Nanobody mutations against Streptomyces TolB

The target is TolB protein from Streptomyces, possibly a single domain of it: MADIDGSPATRVTHTAGDDLHPTWSPDGKYLAFNRADASGHSRLIRMRLSTLAQTAITASGSHDWAPDWSHGNRIAFSRVDSSGYARLYLVRPDGTGPHRITAARLNDKNPSWSPDGTRLVFTRGGADDGDPEHLFLVRADGTGLTQLTKSDSHDLEADWRP

Starting nanobody, numbered sequentially along the chain: QVQLVESGGGLVQAGGSLRLSCAASGRIFRPIVMGWFRQAPGKEREFVAVVIYLGGSIDYAHSVKGRFTISRDNAKNTVYLQMNSLKPEDTAVYYCAVLQIGPSGSLRSYWGQGTQVTVSS

This is the structural model for those sequences.
Amino acid sequence: MADIDGSPATRVTHTAGDDLHPTWSPDGKYLAFNRADASGHSRLIRMRLSTLAQTAITASGSHDWAPDWSHGNRIAFSRVDSSGYARLYLVRPDGTGPHRITAARLNDKNPSWSPDGTRLVFTRGGADDGDPEHLFLVRADGTGLTQLTKSDSHDLEADWRP
Amino acid sequence: QVQLVESGGGLVQAGGSLRLSCAASGRIFRPIVMGWFRQAPGKEREFVAVVIYLGGSIDYAHSVKGRFTISRDNAKNTVYLQMNSLKPEDTAVYYCAVLQIGPSGSLRSYWGQGTQVTVSS
Repeated sequence: MADIDGSPATRVTHTAGDDLHPTWSPDGKYLAFNRADASGHSRLIRMRLSTLAQTAITASGSHDWAPDWSHGNRIAFSRVDSSGYARLYLVRPDGTGPHRITAARLNDKNPSWSPDGTRLVFTRGGADDGDPEHLFLVRADGTGLTQLTKSDSHDLEADWRP
Repeated sequence: QVQLVESGGGLVQAGGSLRLSCAASGRIFRPIVMGWFRQAPGKEREFVAVVIYLGGSIDYAHSVKGRFTISRDNAKNTVYLQMNSLKPEDTAVYYCAVLQIGPSGSLRSYWGQGTQVTVSS
């Protein structure tokens, strides 16, 4: 387990990349987000808000983004894995048990948990600019994949309004 | 960008009081946390007091609970730390910090340069 403290030395050694897509833990005491490194890869970081202490959730060298923290205390995110496609993954907030839940040769982006934490809505599209995008629904175990829209817009964003 | 300037530190006798101020300048878009941290010589930085905007909760380090009070003046973009019943172990450089979501959606943390607090016995 890697620790990141909030000391002035940590601020000085902070990566140049952006910290993006913050998502709150169910109790509001933590954030998770993705942080880019100098190579352009992105990993998930967890921050305790009362101390600003930071811990990596996913390994160095992974390419992970757009985390969403469920009320069931699981984090969904997008990963470019060995297939070269972005797939949806789940992980526990302590970084244990990462696993893939989608497998198509398409790019799955911006997952968002249903309020009860059992399903995800997300955007599926091709790798290229202008490729059509559609909203999809999937259960947390990867079953029940369902297309929700027929839109040919790449500006669709998946979200559950709690 | 946000710049933070702490003030109000100094030398005080044990049992005394100080009030620290942290003035924020620049654009604050979606603040998440504002608070105070401290670092004593030879020790790691520790949190002192924070306000978490979501839910409005305030947390204090156990060592200062009941003696220190954090407050805000949103009109002046200023956060305060009222420190009462000061002890020699409160001697440290005190830092203000802000965590926010900027206009691009980026999560940013900002730290001041610190203000020295020295509590003499």

All structures here, and whether each change raises or lowers binding, are computed predictions that no measurement has confirmed.

1. In the nanobody's CDR3, R108 forms a salt bridge with target D18. What does R108Y do to the starting design? It is predicted to be very harmful, leaving no reliable binding pose. Tyrosine has no positive charge to pair with aspartate, which may explain the loss. The starting design remains the current lead.

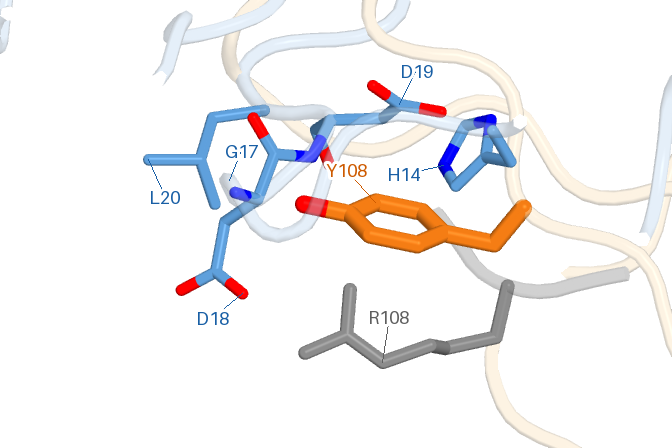
R108Y overlaid on the earlier pose near target D18 and D19, with the old side chain gray, the new one orange and target residues blue. Dashes in these pictures mark polar contacts in a single prediction; the description keeps to bonds found in a majority of the models.

2. Nanobody L54 in CDR2 rests against target W24, and I101 in CDR3 against target P22. How does L54K/I101K fare? The prediction is a very harmful change, with no dependable pose. Two added charges may suit these nonpolar rings poorly, but neither mutation can be blamed individually.

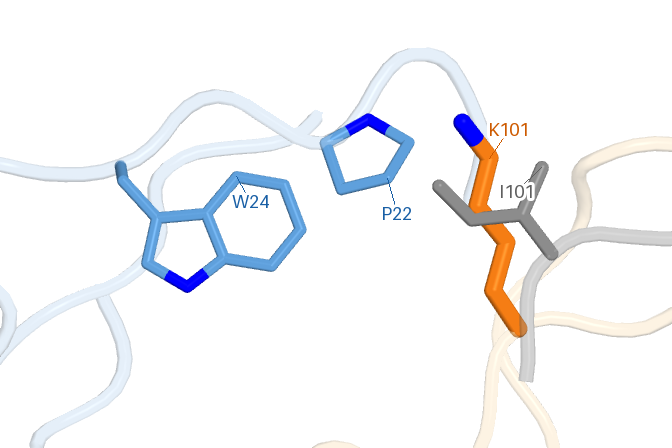
I101K with target P22 and W24.

3. CDR3 residue L107 packs against target D19, L31 and F33, and shares a backbone hydrogen bond with D19. What follows from L107R? The model cannot place this design with confidence, and the mutation is predicted to be very harmful. The hydrophobic strand residues L31 and F33 probably make a poor home for a charged side chain.

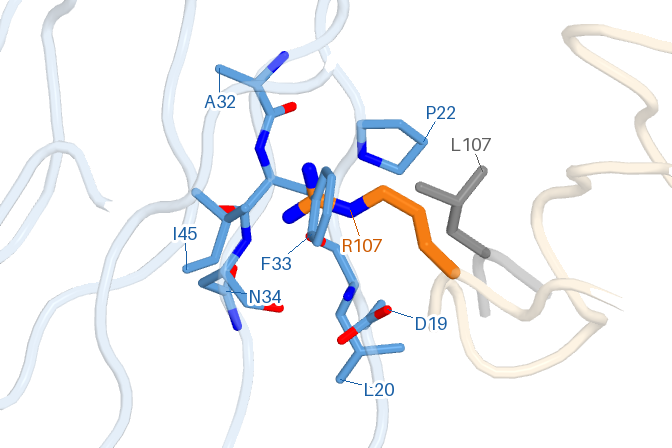
L107R overlaid on the earlier pose, with target D19, L20, P22 and F33.

4. V33 in CDR1 touches target L49. Does V33T change anything? It is predicted to be harmless but brings no gain, so the current lead stands. T33 still meets L49, although the pose shifts and nanobody I32 loses target L31. Threonine's valine-like size and branching probably let it substitute.

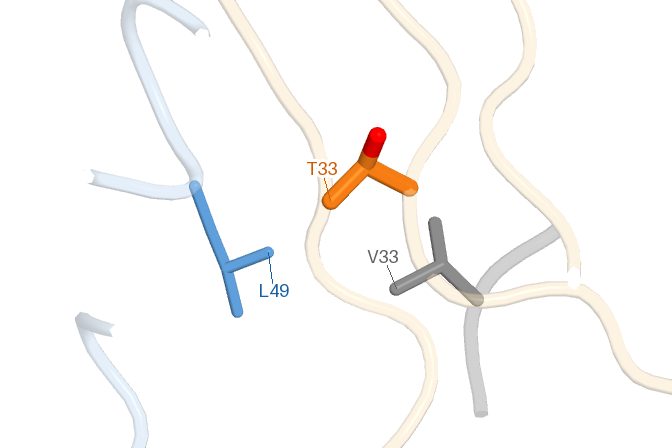
V33T beside target L49.

5. G105 in CDR3 only grazes target D19, L20, H21 and P22. What is the effect of G105Y? It is predicted to be harmful and is dropped. Tyrosine grazes the same residues, so the contacts offer no explanation; the CDR3 loop may depend on glycine's flexibility.

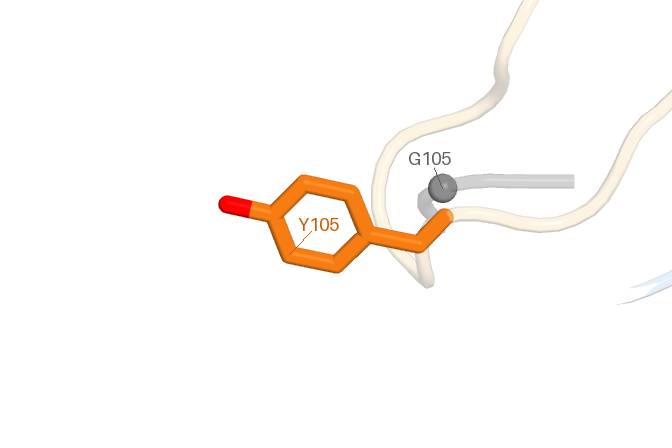
G105Y, with no target residue near enough to draw.

6. CDR3 residue S109 has no consistent contact with the target. How does S109L compare? This mutation is predicted to be helpful, and the design becomes the current lead. The pose shifts and L109 packs against target L52, plausibly extending the hydrophobic cover that nanobody framework residues F37 and W111 give that leucine.

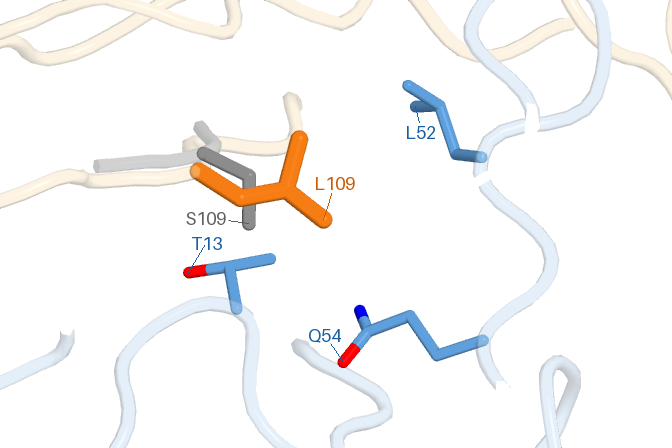
S109L with target T13, L52 and Q54.

7. I52 in CDR2 lies against target L49, while A97 in CDR3 just brushes target L52. What does I52T/A97F do to the current lead? The pair is predicted to be very harmful, and no credible pose emerges. Threonine may weaken the packing, or phenylalanine may crowd the interface; this design cannot separate the two.

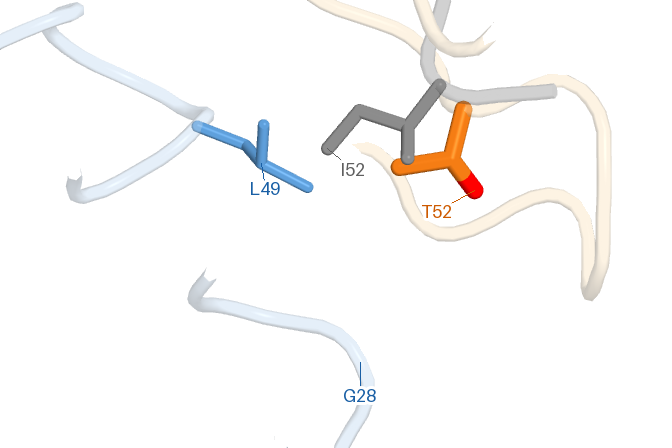
I52T with target G28 and L49.

8. Nanobody L54 contacts target W24, and L107 holds target D19, L31 and F33. What happens with L54Q/L107D? A very harmful effect is predicted, with the pose left uncertain. Aspartate would put a negative charge near both hydrophobic residues and the acidic D19. That fits the L107R result, although L54Q may contribute.

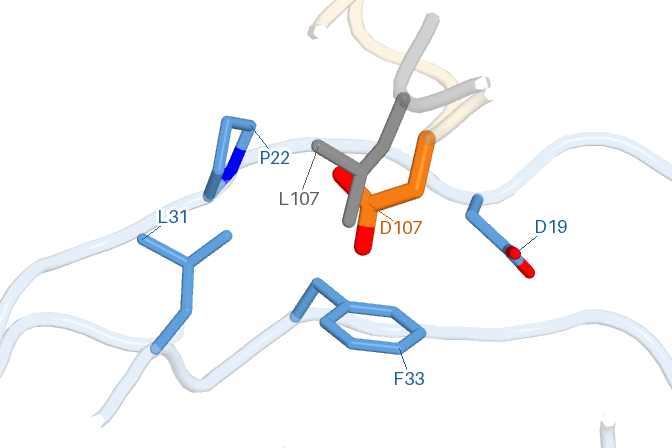
L107D overlaid on the earlier pose, with target D19, P22, L31 and F33.

9. Nanobody R108 still pairs with target D18 in the current lead. How does R108Y fare alongside L109? Again it is predicted to be very harmful. Y108 packs against target R11, but the salt bridge is gone, as is the backbone hydrogen bond from nanobody L107 to target D19. The new contact apparently cannot repay those losses.

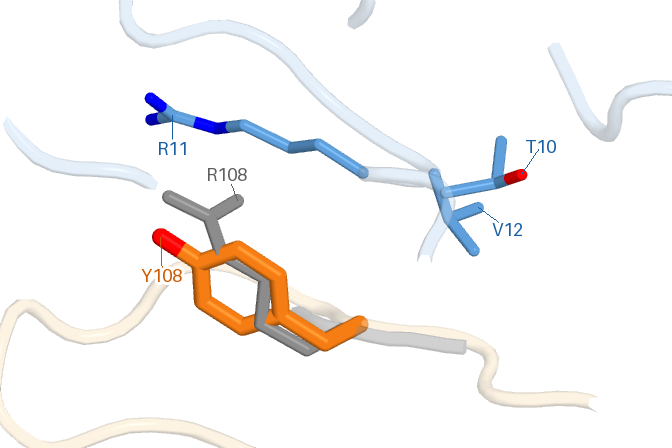
R108Y near target T10, R11 and V12, with the old nanobody overlaid on the new pose.

10. R30 in CDR1 makes no lasting target contact. Does R30M matter? The swap is predicted to be harmless, and the current lead is unchanged. Methionine finds no steady partner either, suggesting that this position adds little to the interface.

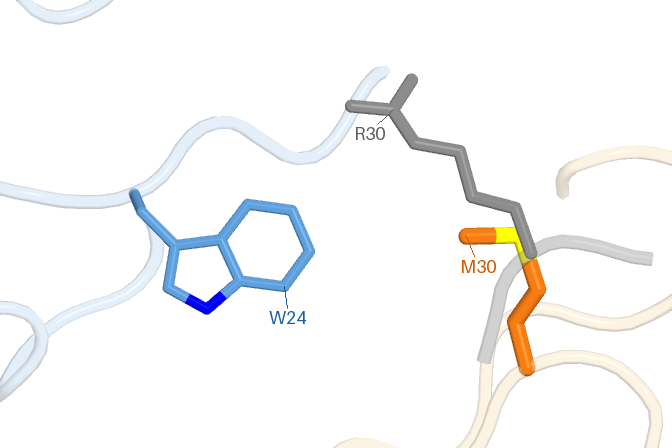
R30M with target W24.

11. CDR1 residue I32 packs against target W24 and L49, and CDR3 residue I101 against target P22. What comes of I32F/I101S? Together they are predicted to be very harmful and yield no trustworthy pose. Phenylalanine could be too bulky, serine too small and polar, or both.

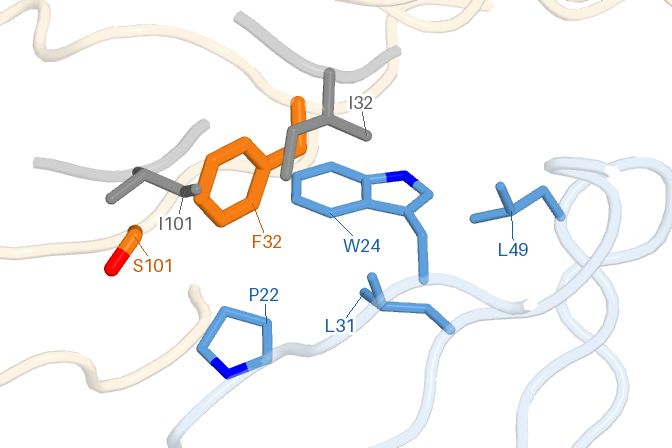
I32F/I101S with target P22, W24, L31 and L49.

12. In CDR3, L99 touches target M47 and I101 touches target P22. How does L99A/I101M perform? This design, too, is predicted to be very harmful to binding. M101 keeps P22, and in a shifted pose nanobody I52 gains target W24, but A99 has no steady contact. Uncovering M47 is a plausible cause, though L99A is never tried alone.

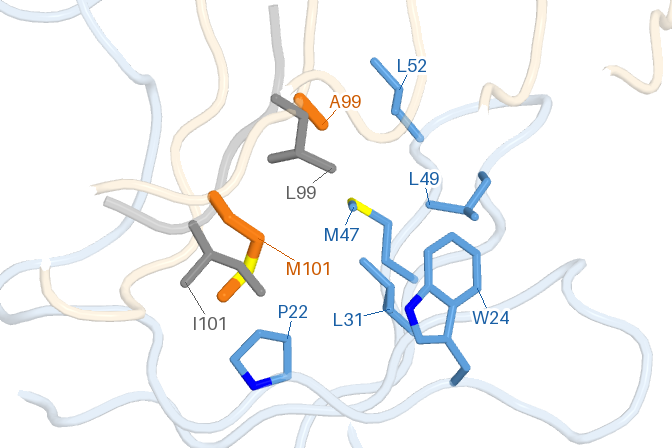
L99A/I101M with target P22, W24 and M47.

13. G55 in CDR2 has no stable partner on the target. What does G55I bring? The prediction is a helpful change, so the current lead now carries S109L/G55I. I55 packs against target G28, a loop residue whose lack of a side chain probably lets isoleucine approach closely. Nanobody I52 also gains target S50, and I101 gains target W24.

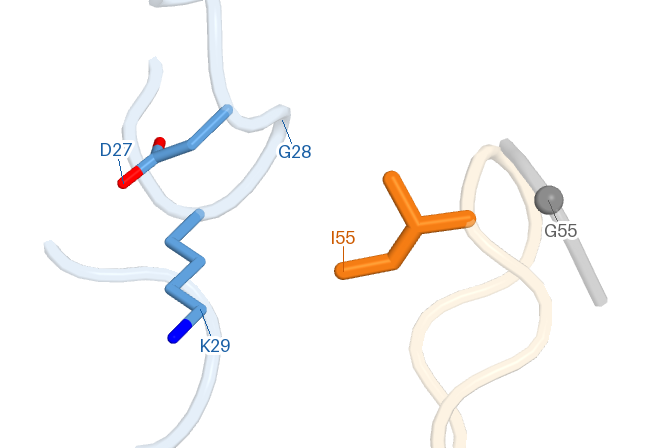
G55I with target D27, G28 and K29.

14. Nanobody V33 sits against target L49. What is the result of V33M? It is predicted to be harmful and is not kept. M33 meets target L52 instead, and the pose shifts. Nanobody D59 gains a salt bridge with target R48, but the I52 and I101 contacts gained with G55I disappear. Since threonine is tolerated, this position seems to prefer a short, branched side chain.

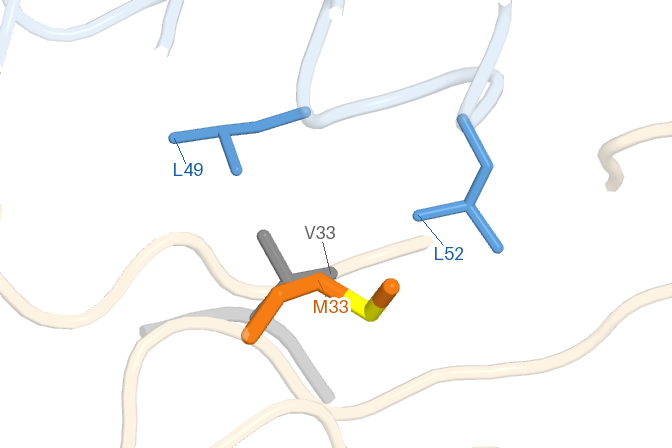
V33M with target L49 and L52.

15. Nanobody G105 now skims only target P22, while L107 retains its packing on target D19, L31 and F33 and its backbone bond. How does G105I/L107Y turn out? The combination is predicted to be very harmful, with no well-defined pose. Tyrosine may overfill the leucine's site and isoleucine may stiffen the loop, but their shares are unknown.

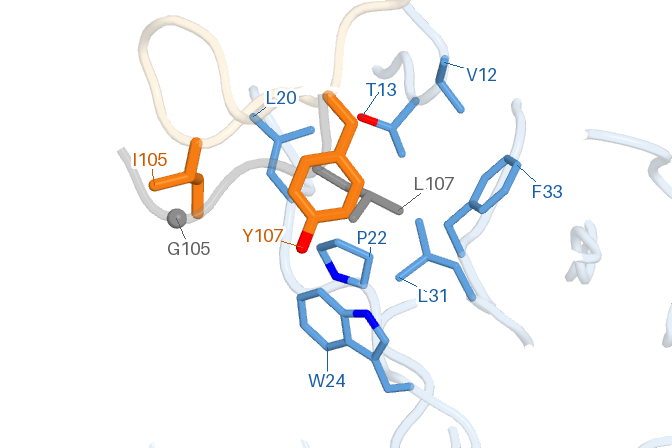
G105I/L107Y with target L20, P22, L31 and F33.

16. S106 in CDR3 lightly touches target D19 and L20. What does S106Y change? It is predicted to be harmless, without displacing the current lead. Y106 packs against target D18 and L20, so there is evidently room for a ring, yet the added contact brings no computed gain.

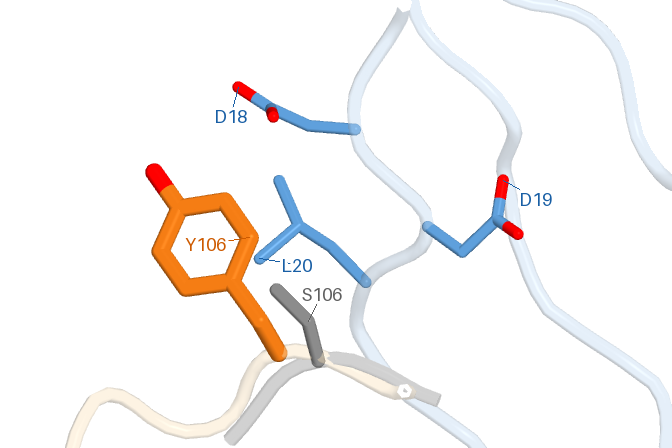
S106Y with target D18, D19 and L20.

17. In the current lead, nanobody R108 no longer holds a steady target contact. What about R108H? This one is predicted to be harmless and is not carried forward. H108 merely brushes target T13. With the salt bridge already absent there may be little to lose, although histidine may also simply fit better than tyrosine.

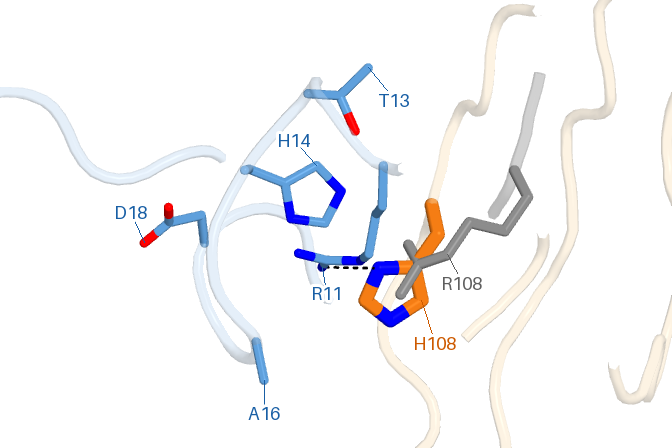
R108H with target R11, T13 and D18.

18. CDR2 residue L54 packs against target W24, and CDR3 residue S104 has no regular contact. How does L54R/S104D fare? The pair is predicted to be helpful and gives a new current lead. R54 stays on W24, D104 finds no steady partner, the pose shifts, and nanobody I101 loses W24. Arginine can stack on a tryptophan ring, which might contribute, but neither mutation is isolated. The result also suggests that the lysine and glutamine designs need not have suffered from polarity at position 54.

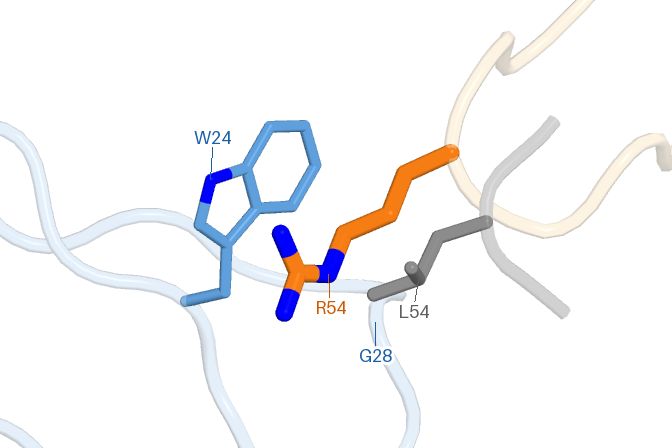
L54R with target W24 and G28.

The best design overall carries L54R/G55I/S104D/S109L. It is predicted to bind far better than the starting nanobody, with a confidently modelled interface.

Its sequence is: QVQLVESGGGLVQAGGSLRLSCAASGRIFRPIVMGWFRQAPGKEREFVAVVIYRIGSIDYAHSVKGRFTISRDNAKNTVYLQMNSLKPEDTAVYYCAVLQIGPDGSLRLYWGQGTQVTVSS

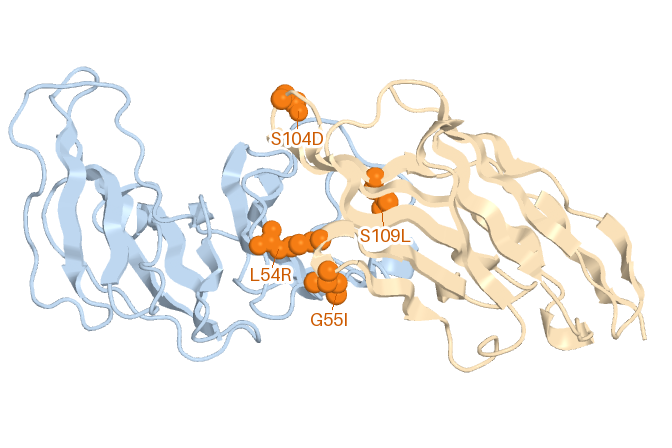
The whole final complex, with the target pale blue, the nanobody pale orange and the side chains that differ from the start as orange spheres.

Against this target, the predictions favor a largely hydrophobic interface. Nanobody L107 appears central, covering target L31 and F33 while its backbone bonds to D19; every design that replaces it fares far worse. Nanobody I32, V33 and I52 gather around target L49, while L99 covers target M47 and I101 covers target P22. These positions seem to want aliphatic side chains of about their present size, though much of that evidence comes from paired mutations. Nanobody F37, F47, V50, D59 and W111 meet the target's S50 to L52 stretch, and their alternatives are untested.

The clearest predicted gains come from giving small, unengaged nanobody residues an aliphatic side chain within reach of the target: leucine at 109 for target L52, and isoleucine at 55 for target G28. Arginine at 54, against target W24, is favored together with aspartate at 104. The predictions argue against charge at 107, methionine at 33, replacing G105 with a bulky residue, and tyrosine at 108 where arginine pairs with target D18.